# Fitting a minibinder to a carrier domain-containing protein

The surface our binder covers is a largely helical patch of a carrier domain-containing protein, where leucines, alanines and a tryptophan lie among polar and acidic side chains.

Target sequence: MTAGNRDVHTWLTERVATYLRRSPQDIDTSVPLADYGLDSLTALAITADIEDEFEVTVDDALTWDHPTVDALSEALSGLLGGQPEAARTSEKQA

Starting binder, 66 residues: PPLSPAARLPMLMRLLKRLVRLFKRGPNASFDEIRREFLRQVSGPERDREAVFEEFKAWAERMRAA

The two are predicted to dock like this:
């Protein structure tokens, strides 16, 4: 059920929006999450959510190194991209 | 916002992550119960463990208030 790069970005946006109590559509994915008031422990909570959802292990400091939804999504997609490439290639059209 | 310098040590960040997971299982669980579970599961100097728990508690209180 869990799948490719598109699901990752959408999932992260929704998870972040939940913590911020905003609509996912209202999240600017290029803005540092700290500017929305997301604190460091919420960022750790997001890494735990990632590990539980995608059944992977990620660095505890993942969100320190990638402080926007866009950056975090790209880093996570890279980690998952070591998987078979069924979903990854279909998202790059432009 | 940055964590305190002590909480940024890799070992203490792992402890914070475990506390966050405990909180997420039952956000209505009392902090006394979460603290006991944390101290039972995790070894280390009491001062460091208590400092990490205080960072976690401050966060959890903000989550419940927000």
């Amino acid at each position: 059920m869990t799948a490719g790069n598109r699901d990752v970005h959408t999932w992260l946006t929704e998870r972040v929006a939940t913590y911020l109590r905003r609509s996912p559509q209202d999240i600017d994915t290029s803005v540092p999450l700290a500017d929305y008031g997301l604190d460091s422990l919420t960022a750790l909570a997001i890494t735990a959510d990632i590990e539980d959802e995608f059944e992977v292990t990620v660095d505890d400091a993942l969100t320190w190194d990638h402080p926007t939804v866009d950056a975090l999504s790209e880093a996570l997609s890279g980690l998952l991209g070591g998987q078979p490439e069924a979903a990854r290639t279909s998202e790059k059209q432009a | 916002p940055p964590l305190s310098p002590a909480a940024r040590l890799p070992m203490l960040m792992r402890l914070l992550k475990r506390l966050v997971r405990l909180f997420k299982r039952g956000p209505n669980a009392s902090f006394d119960e979460i603290r006991r579970e944390f101290l039972r599961q995790v070894s280390g100097p009491e001062r460091d463990r208590e400092a990490v728990f205080e960072e976690f508690k401050a966060w959890a209180e903000r989550m419940r208030a927000a």

The structures and outcomes described here are computed predictions, plausible but untested by experiment. Each design makes one or more swaps in the baseline, the best binder so far, and only improvements carry forward.

## Design 1: Pro1Trp/Arg62Lys

How does Pro1Trp/Arg62Lys affect the thermodynamic favorability of binding?

Result: It is predicted to stay about level. The binder's terminal proline only grazes target Asp39 and Ser40, whereas tryptophan lies against target Leu33, Ala34, Ser40, Ala43 and Trp64. In binder helix 3, lysine preserves arginine's salt bridge to target Asp39. The added contacts bring no evident net gain.

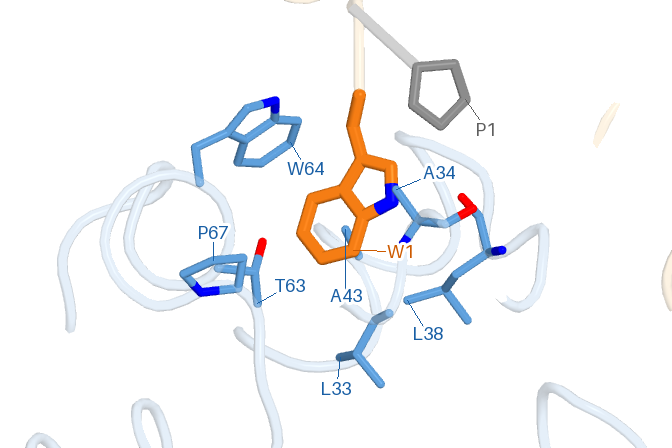
Pro1Trp, with the old side chain gray, the new one orange, and target residues including Leu33, Ala34 and Trp64 blue. Each close-up shows one of several predicted models, with close polar atoms joined by dashes; a bond that most other predictions lack is treated as absent in the text.

## Design 2: Val20Leu/Lys24Asp

Does Val20Leu/Lys24Asp improve binding, or is it a liability?

Result: It's a predicted liability. In binder helix 1, Val20 rests on target Ala45 and Lys24 pairs with target Asp49. The variant cannot be placed reliably; crowding and charge repulsion are both possible causes.

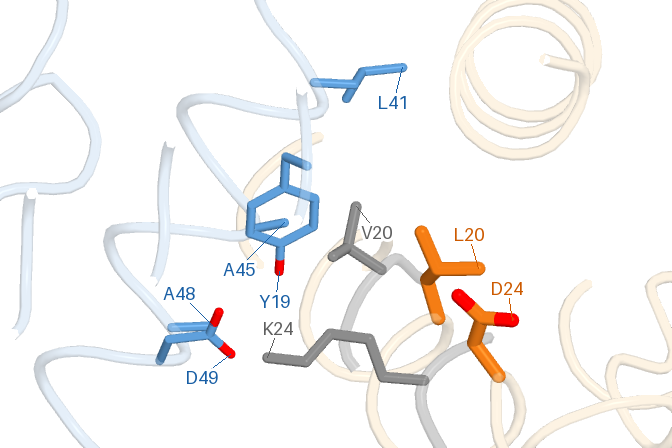
Val20Leu/Lys24Asp overlaid on the baseline pose, with target Ala45, Ala48 and Asp49.

## Design 3: Pro1His

Is binding worse or better with Pro1His?

Result: Neither; predicted binding is about the same. Histidine finds no lasting partner, and binder Leu3 leaves target Ser40 and Trp64, suggesting that this loop contributes little in this baseline.

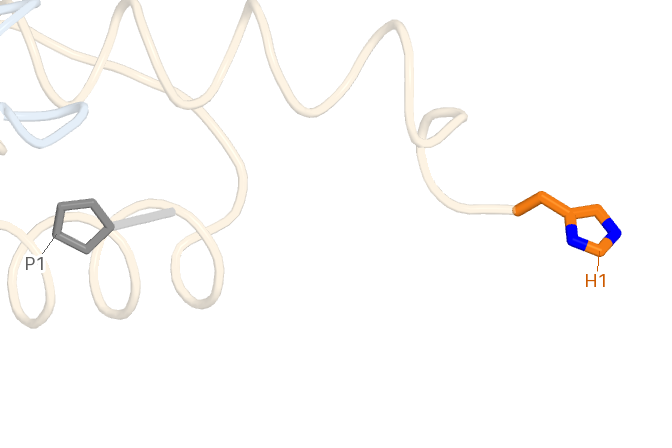
Pro1His, with the old binder overlaid on the new pose and no target residue close enough to draw.

## Design 4: Leu3Met/Arg62Lys

What's the binding verdict on Leu3Met/Arg62Lys?

Result: Indifferent, with no real change predicted. Methionine gives up leucine's contacts with target Ser40 and Trp64. Binder position 62 loses its salt bridge to target Asp39 and merely brushes target Arg21. Those contacts seem dispensable here.

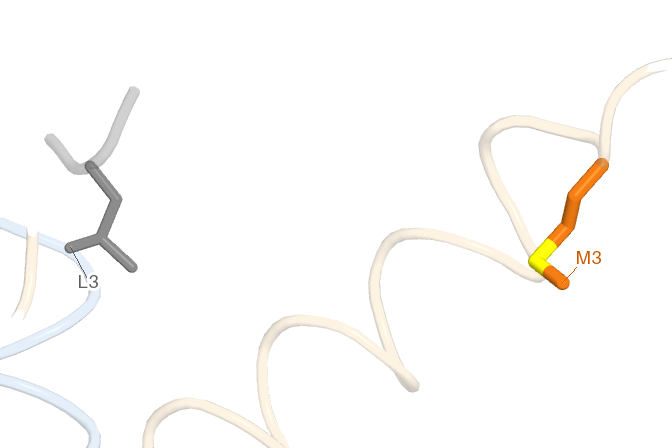
Leu3Met, with the old binder overlaid on the new pose and no target residue close enough to draw.

## Design 5: Leu16Arg

What does Leu16Arg do to the favorability of binding?

Result: It goes up in the prediction. In binder helix 1, leucine touches target Leu41 and Leu44. Arginine keeps both contacts and adds a hydrogen bond to target Ser40. Its hydrocarbon stem probably stands in for leucine while its positive tip suits the acidic surface. This becomes the baseline.

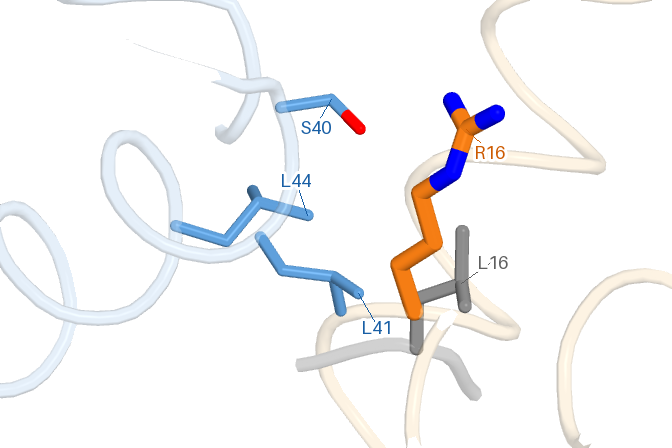
Leu16Arg with target Ser40, Leu41 and Leu44.

## Design 6: Trp59Val

Does Trp59Val help binding or hinder it?

Result: It is predicted to hinder it severely. From binder helix 3, tryptophan covers target Leu41, Thr42 and Ala45 and hydrogen-bonds to Thr42. Valine has neither the broad ring nor its hydrogen-bond donor, which may explain why no dependable pose emerges.

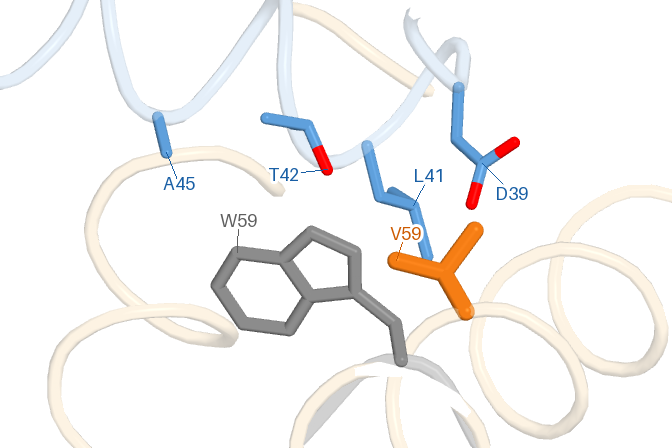
Trp59Val with target Asp39, Leu41, Thr42 and Ala45.

## Design 7: Val20Met/Lys24His

Is binding better or worse with Val20Met/Lys24His?

Result: Far worse, as modelled. Binder Val20 meets target Ala45, and Lys24 now bridges target Asp49 and Asp52. Methionine may be too long, and mostly neutral histidine would replace lysine's charge poorly. The variant's placement is uncertain, and we cannot divide the blame.

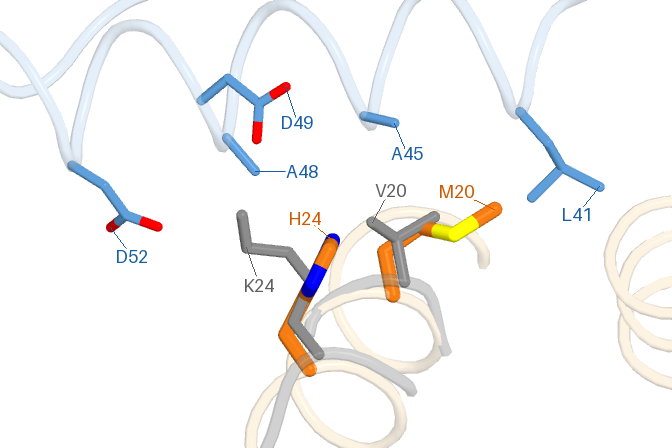
Val20Met/Lys24His overlaid on the baseline pose, with target Ala45, Asp49 and Asp52.

## Design 8: Arg16Asp/Val20Trp

What's the verdict on Arg16Asp/Val20Trp?

Result: Unfavorable, with much weaker binding expected. No convincing pose remains. Aspartate probably cannot reproduce arginine's contacts with target Ser40, Leu41 and Leu44, and tryptophan may crowd target Ala45. Either could be responsible.

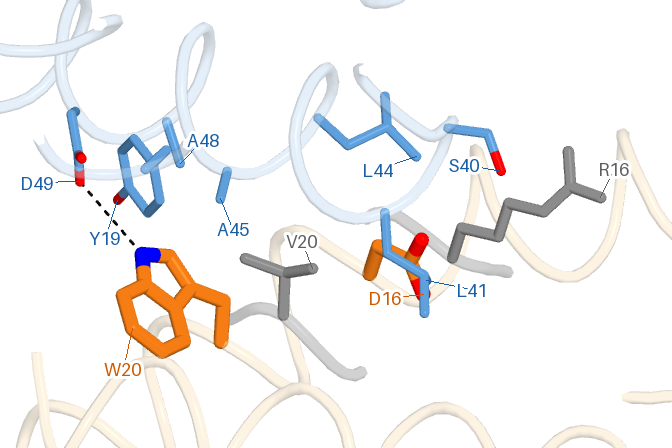
Arg16Asp/Val20Trp with target Ser40, Leu41, Leu44 and Ala45.

## Design 9: Val20Leu

How is the favorability of binding affected by Val20Leu alone?

Result: It is computed to go down. Valine's contact with target Ala45 gives way to an uncertain pose. One extra carbon and different branching are enough, suggesting a tight fit between the helices.

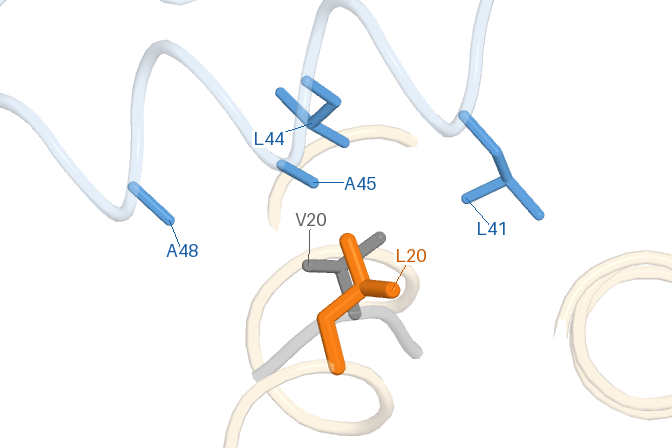
Val20Leu with target Leu41, Leu44, Ala45 and Ala48.

## Design 10: Arg16Met

Is Arg16Met an improvement or a liability?

Result: A liability, by prediction. Methionine still touches target Leu41 and Leu44 but loses Ser40. Like the original leucine, it offers only nonpolar contact, supporting the idea that arginine's tip matters.

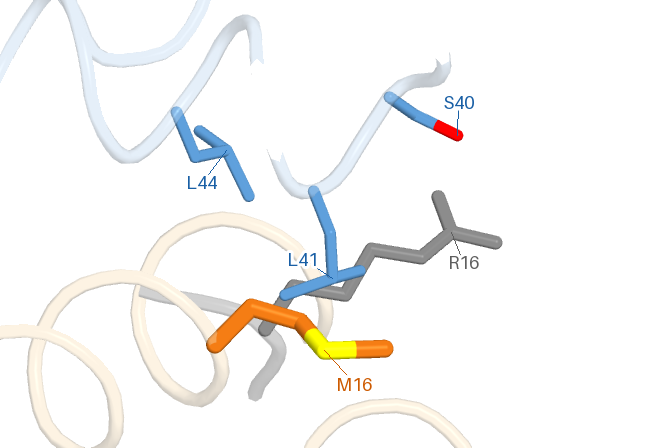
Arg16Met with target Ser40, Leu41 and Leu44.

## Design 11: Arg16Met/Phe56Leu

Is binding worse or better with Arg16Met/Phe56Leu?

Result: Worse, as computed. In the baseline, Phe56 of binder helix 3 joins Arg16 against target Leu41. Arg16Met alone retains a clear pose and this pair does not, hinting that the aromatic ring helps seat the binder.

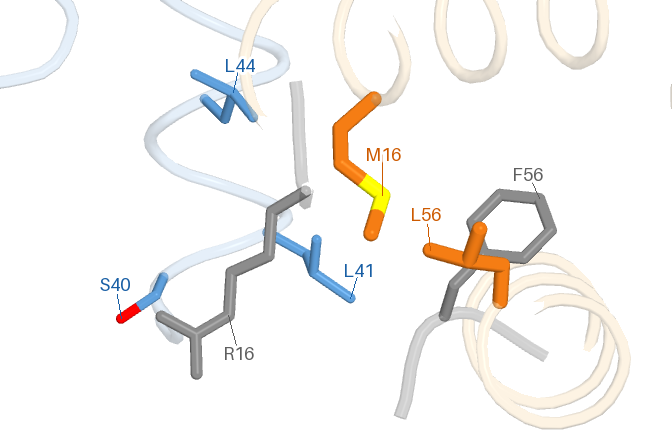
Arg16Met/Phe56Leu with target Ser40, Leu41 and Leu44.

## Design 12: Arg14Tyr

What's the binding verdict on Arg14Tyr?

Result: Indifferent; expected binding hardly moves. This arginine in binder helix 1 only skims target Asp60, and tyrosine makes no persistent contact, so the position appears peripheral.

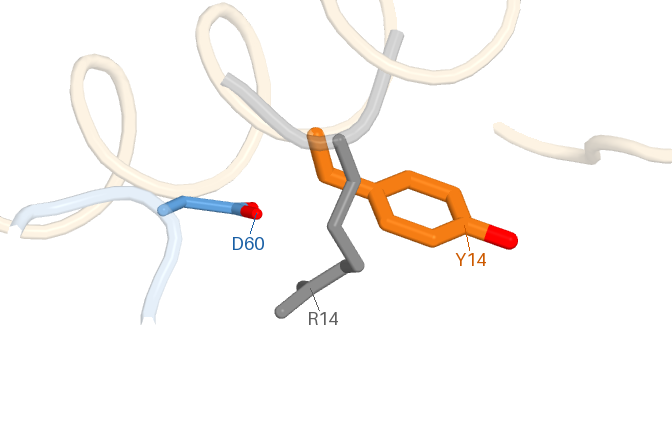
Arg14Tyr with target Asp60.

## Design 13: Arg21Ser

What happens to the favorability of binding with Arg21Ser?

Result: It is predicted to fall. From binder helix 1, arginine lies across target Ala48 and forms salt bridges with target Glu51 and Asp52. Short, neutral serine keeps none of this. Compared with binder position 14, charge seems to count where it has well-placed partners.

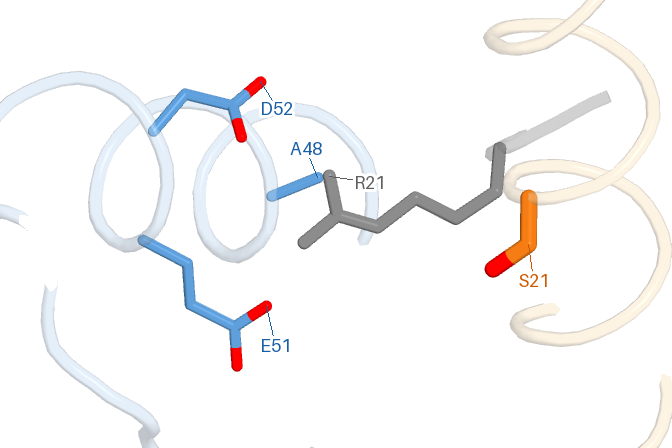
Arg21Ser with target Ala48, Glu51 and Asp52.

## Design 14: Leu9Arg/Met11Gln

Does Leu9Arg/Met11Gln improve binding or impair it?

Result: It improves predicted binding. Neither binder position, 9 in the loop or 11 in helix 1, holds onto the target before or after. Binder Lys17 regains a hydrogen bond to target Thr47 and contact with Ala48, but direct contacts explain neither swap's role. Both enter the baseline.

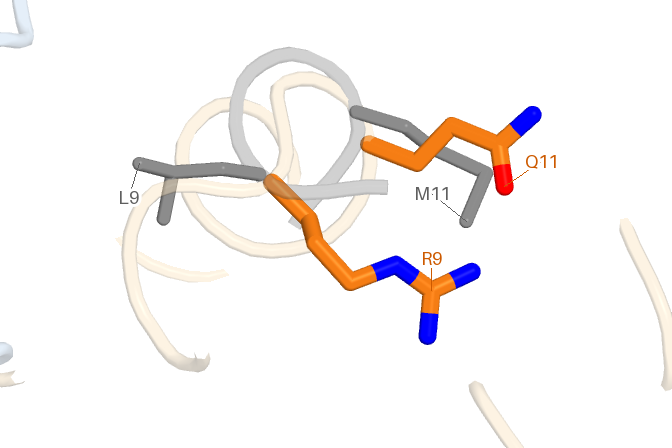
Leu9Arg/Met11Gln, with no target residue close enough to draw.

## Design 15: Pro1Ser

Is binding better or worse with Pro1Ser?

Result: Better, as modelled. By now, binder Pro1 hydrogen-bonds through its backbone to target Ser40 and touches target Leu41. Serine keeps the bonds but drops that touch. Binder Arg16 re-engages target Ser40 and binder Glu55 meets target Leu41, perhaps because a more flexible terminus lets its neighbors settle. Serine joins the baseline.

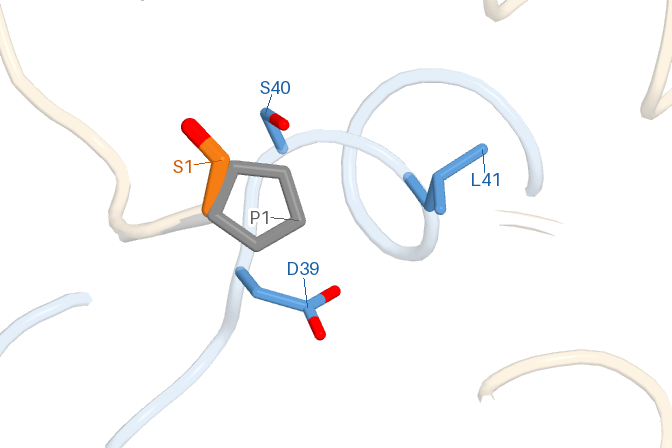
Pro1Ser with target Asp39, Ser40 and Leu41.

## Design 16: Ser1Asn/Lys17Tyr

What's the verdict on Ser1Asn/Lys17Tyr?

Result: Unfavorable, with weaker binding predicted. In binder helix 1, tyrosine keeps contact with target Leu44 and Ala48 and hydrogen-bonds to target Glu51, but forfeits lysine's salt bridges to Glu51 and Asp60. Binder positions 1 and 16 also lose their hydrogen bonds to target Ser40, so either swap could be costly.

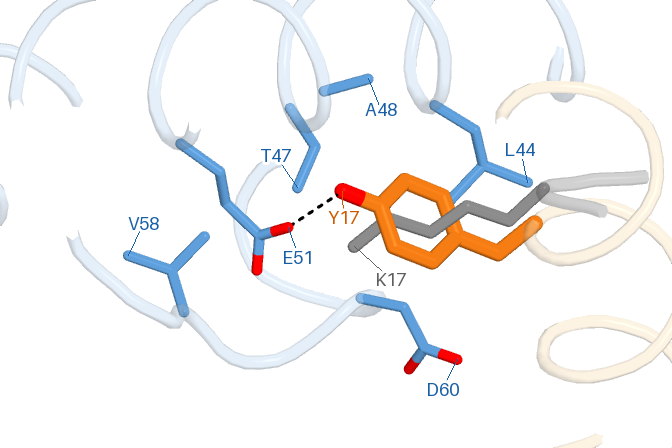
Lys17Tyr with target Leu44, Thr47, Ala48, Glu51 and Asp60.

## Design 17: Ser1Glu

How does Ser1Glu affect the favorability of binding?

Result: It goes down in the prediction. The backbone hydrogen bonds to target Ser40 persist, so contacts do not explain the drop. Repulsion from nearby target Asp39 is one possibility.

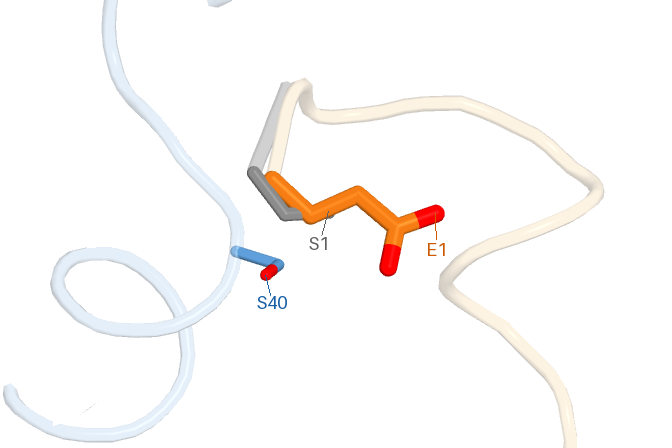
Ser1Glu with target Ser40.

## What this target wants

The best binder is design 15, which carries Pro1Ser/Leu9Arg/Met11Gln/Leu16Arg. It has a confidently modelled interface and is predicted to bind far better than the start.

Final sequence: SPLSPAARRPQLMRLRKRLVRLFKRGPNASFDEIRREFLRQVSGPERDREAVFEEFKAWAERMRAA

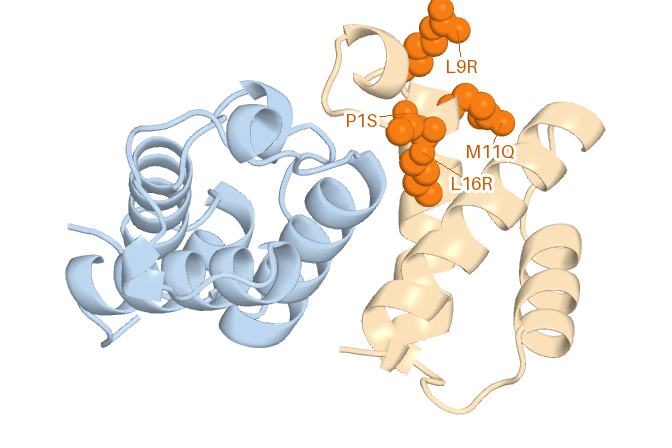
The final complex, with the target pale blue, the binder pale orange and the Pro1Ser/Leu9Arg/Met11Gln/Leu16Arg side chains as orange spheres.

The predictions favor a binder helix that combines close nonpolar packing with long, positive side chains. Binder Arg16 spans target Ser40, Leu41 and Leu44, while compact Val20 fits against target Ala45. Binder Lys17, Arg21 and Lys24 meet the acidic patch of target Asp49, Glu51, Asp52 and Asp60, although neither lysine is tested alone.

From binder helix 3, they favor Trp59's large, hydrogen-bonding ring over target Leu41 and Thr42, possibly supported by binder Phe56. Near the binder's N-terminus, they prefer small, neutral Ser1 and the polar pair Arg9 and Gln11.

They argue against enlarging binder position 20, shrinking 59, removing the positive side chains at 16 and 21, or placing an acid at position 1.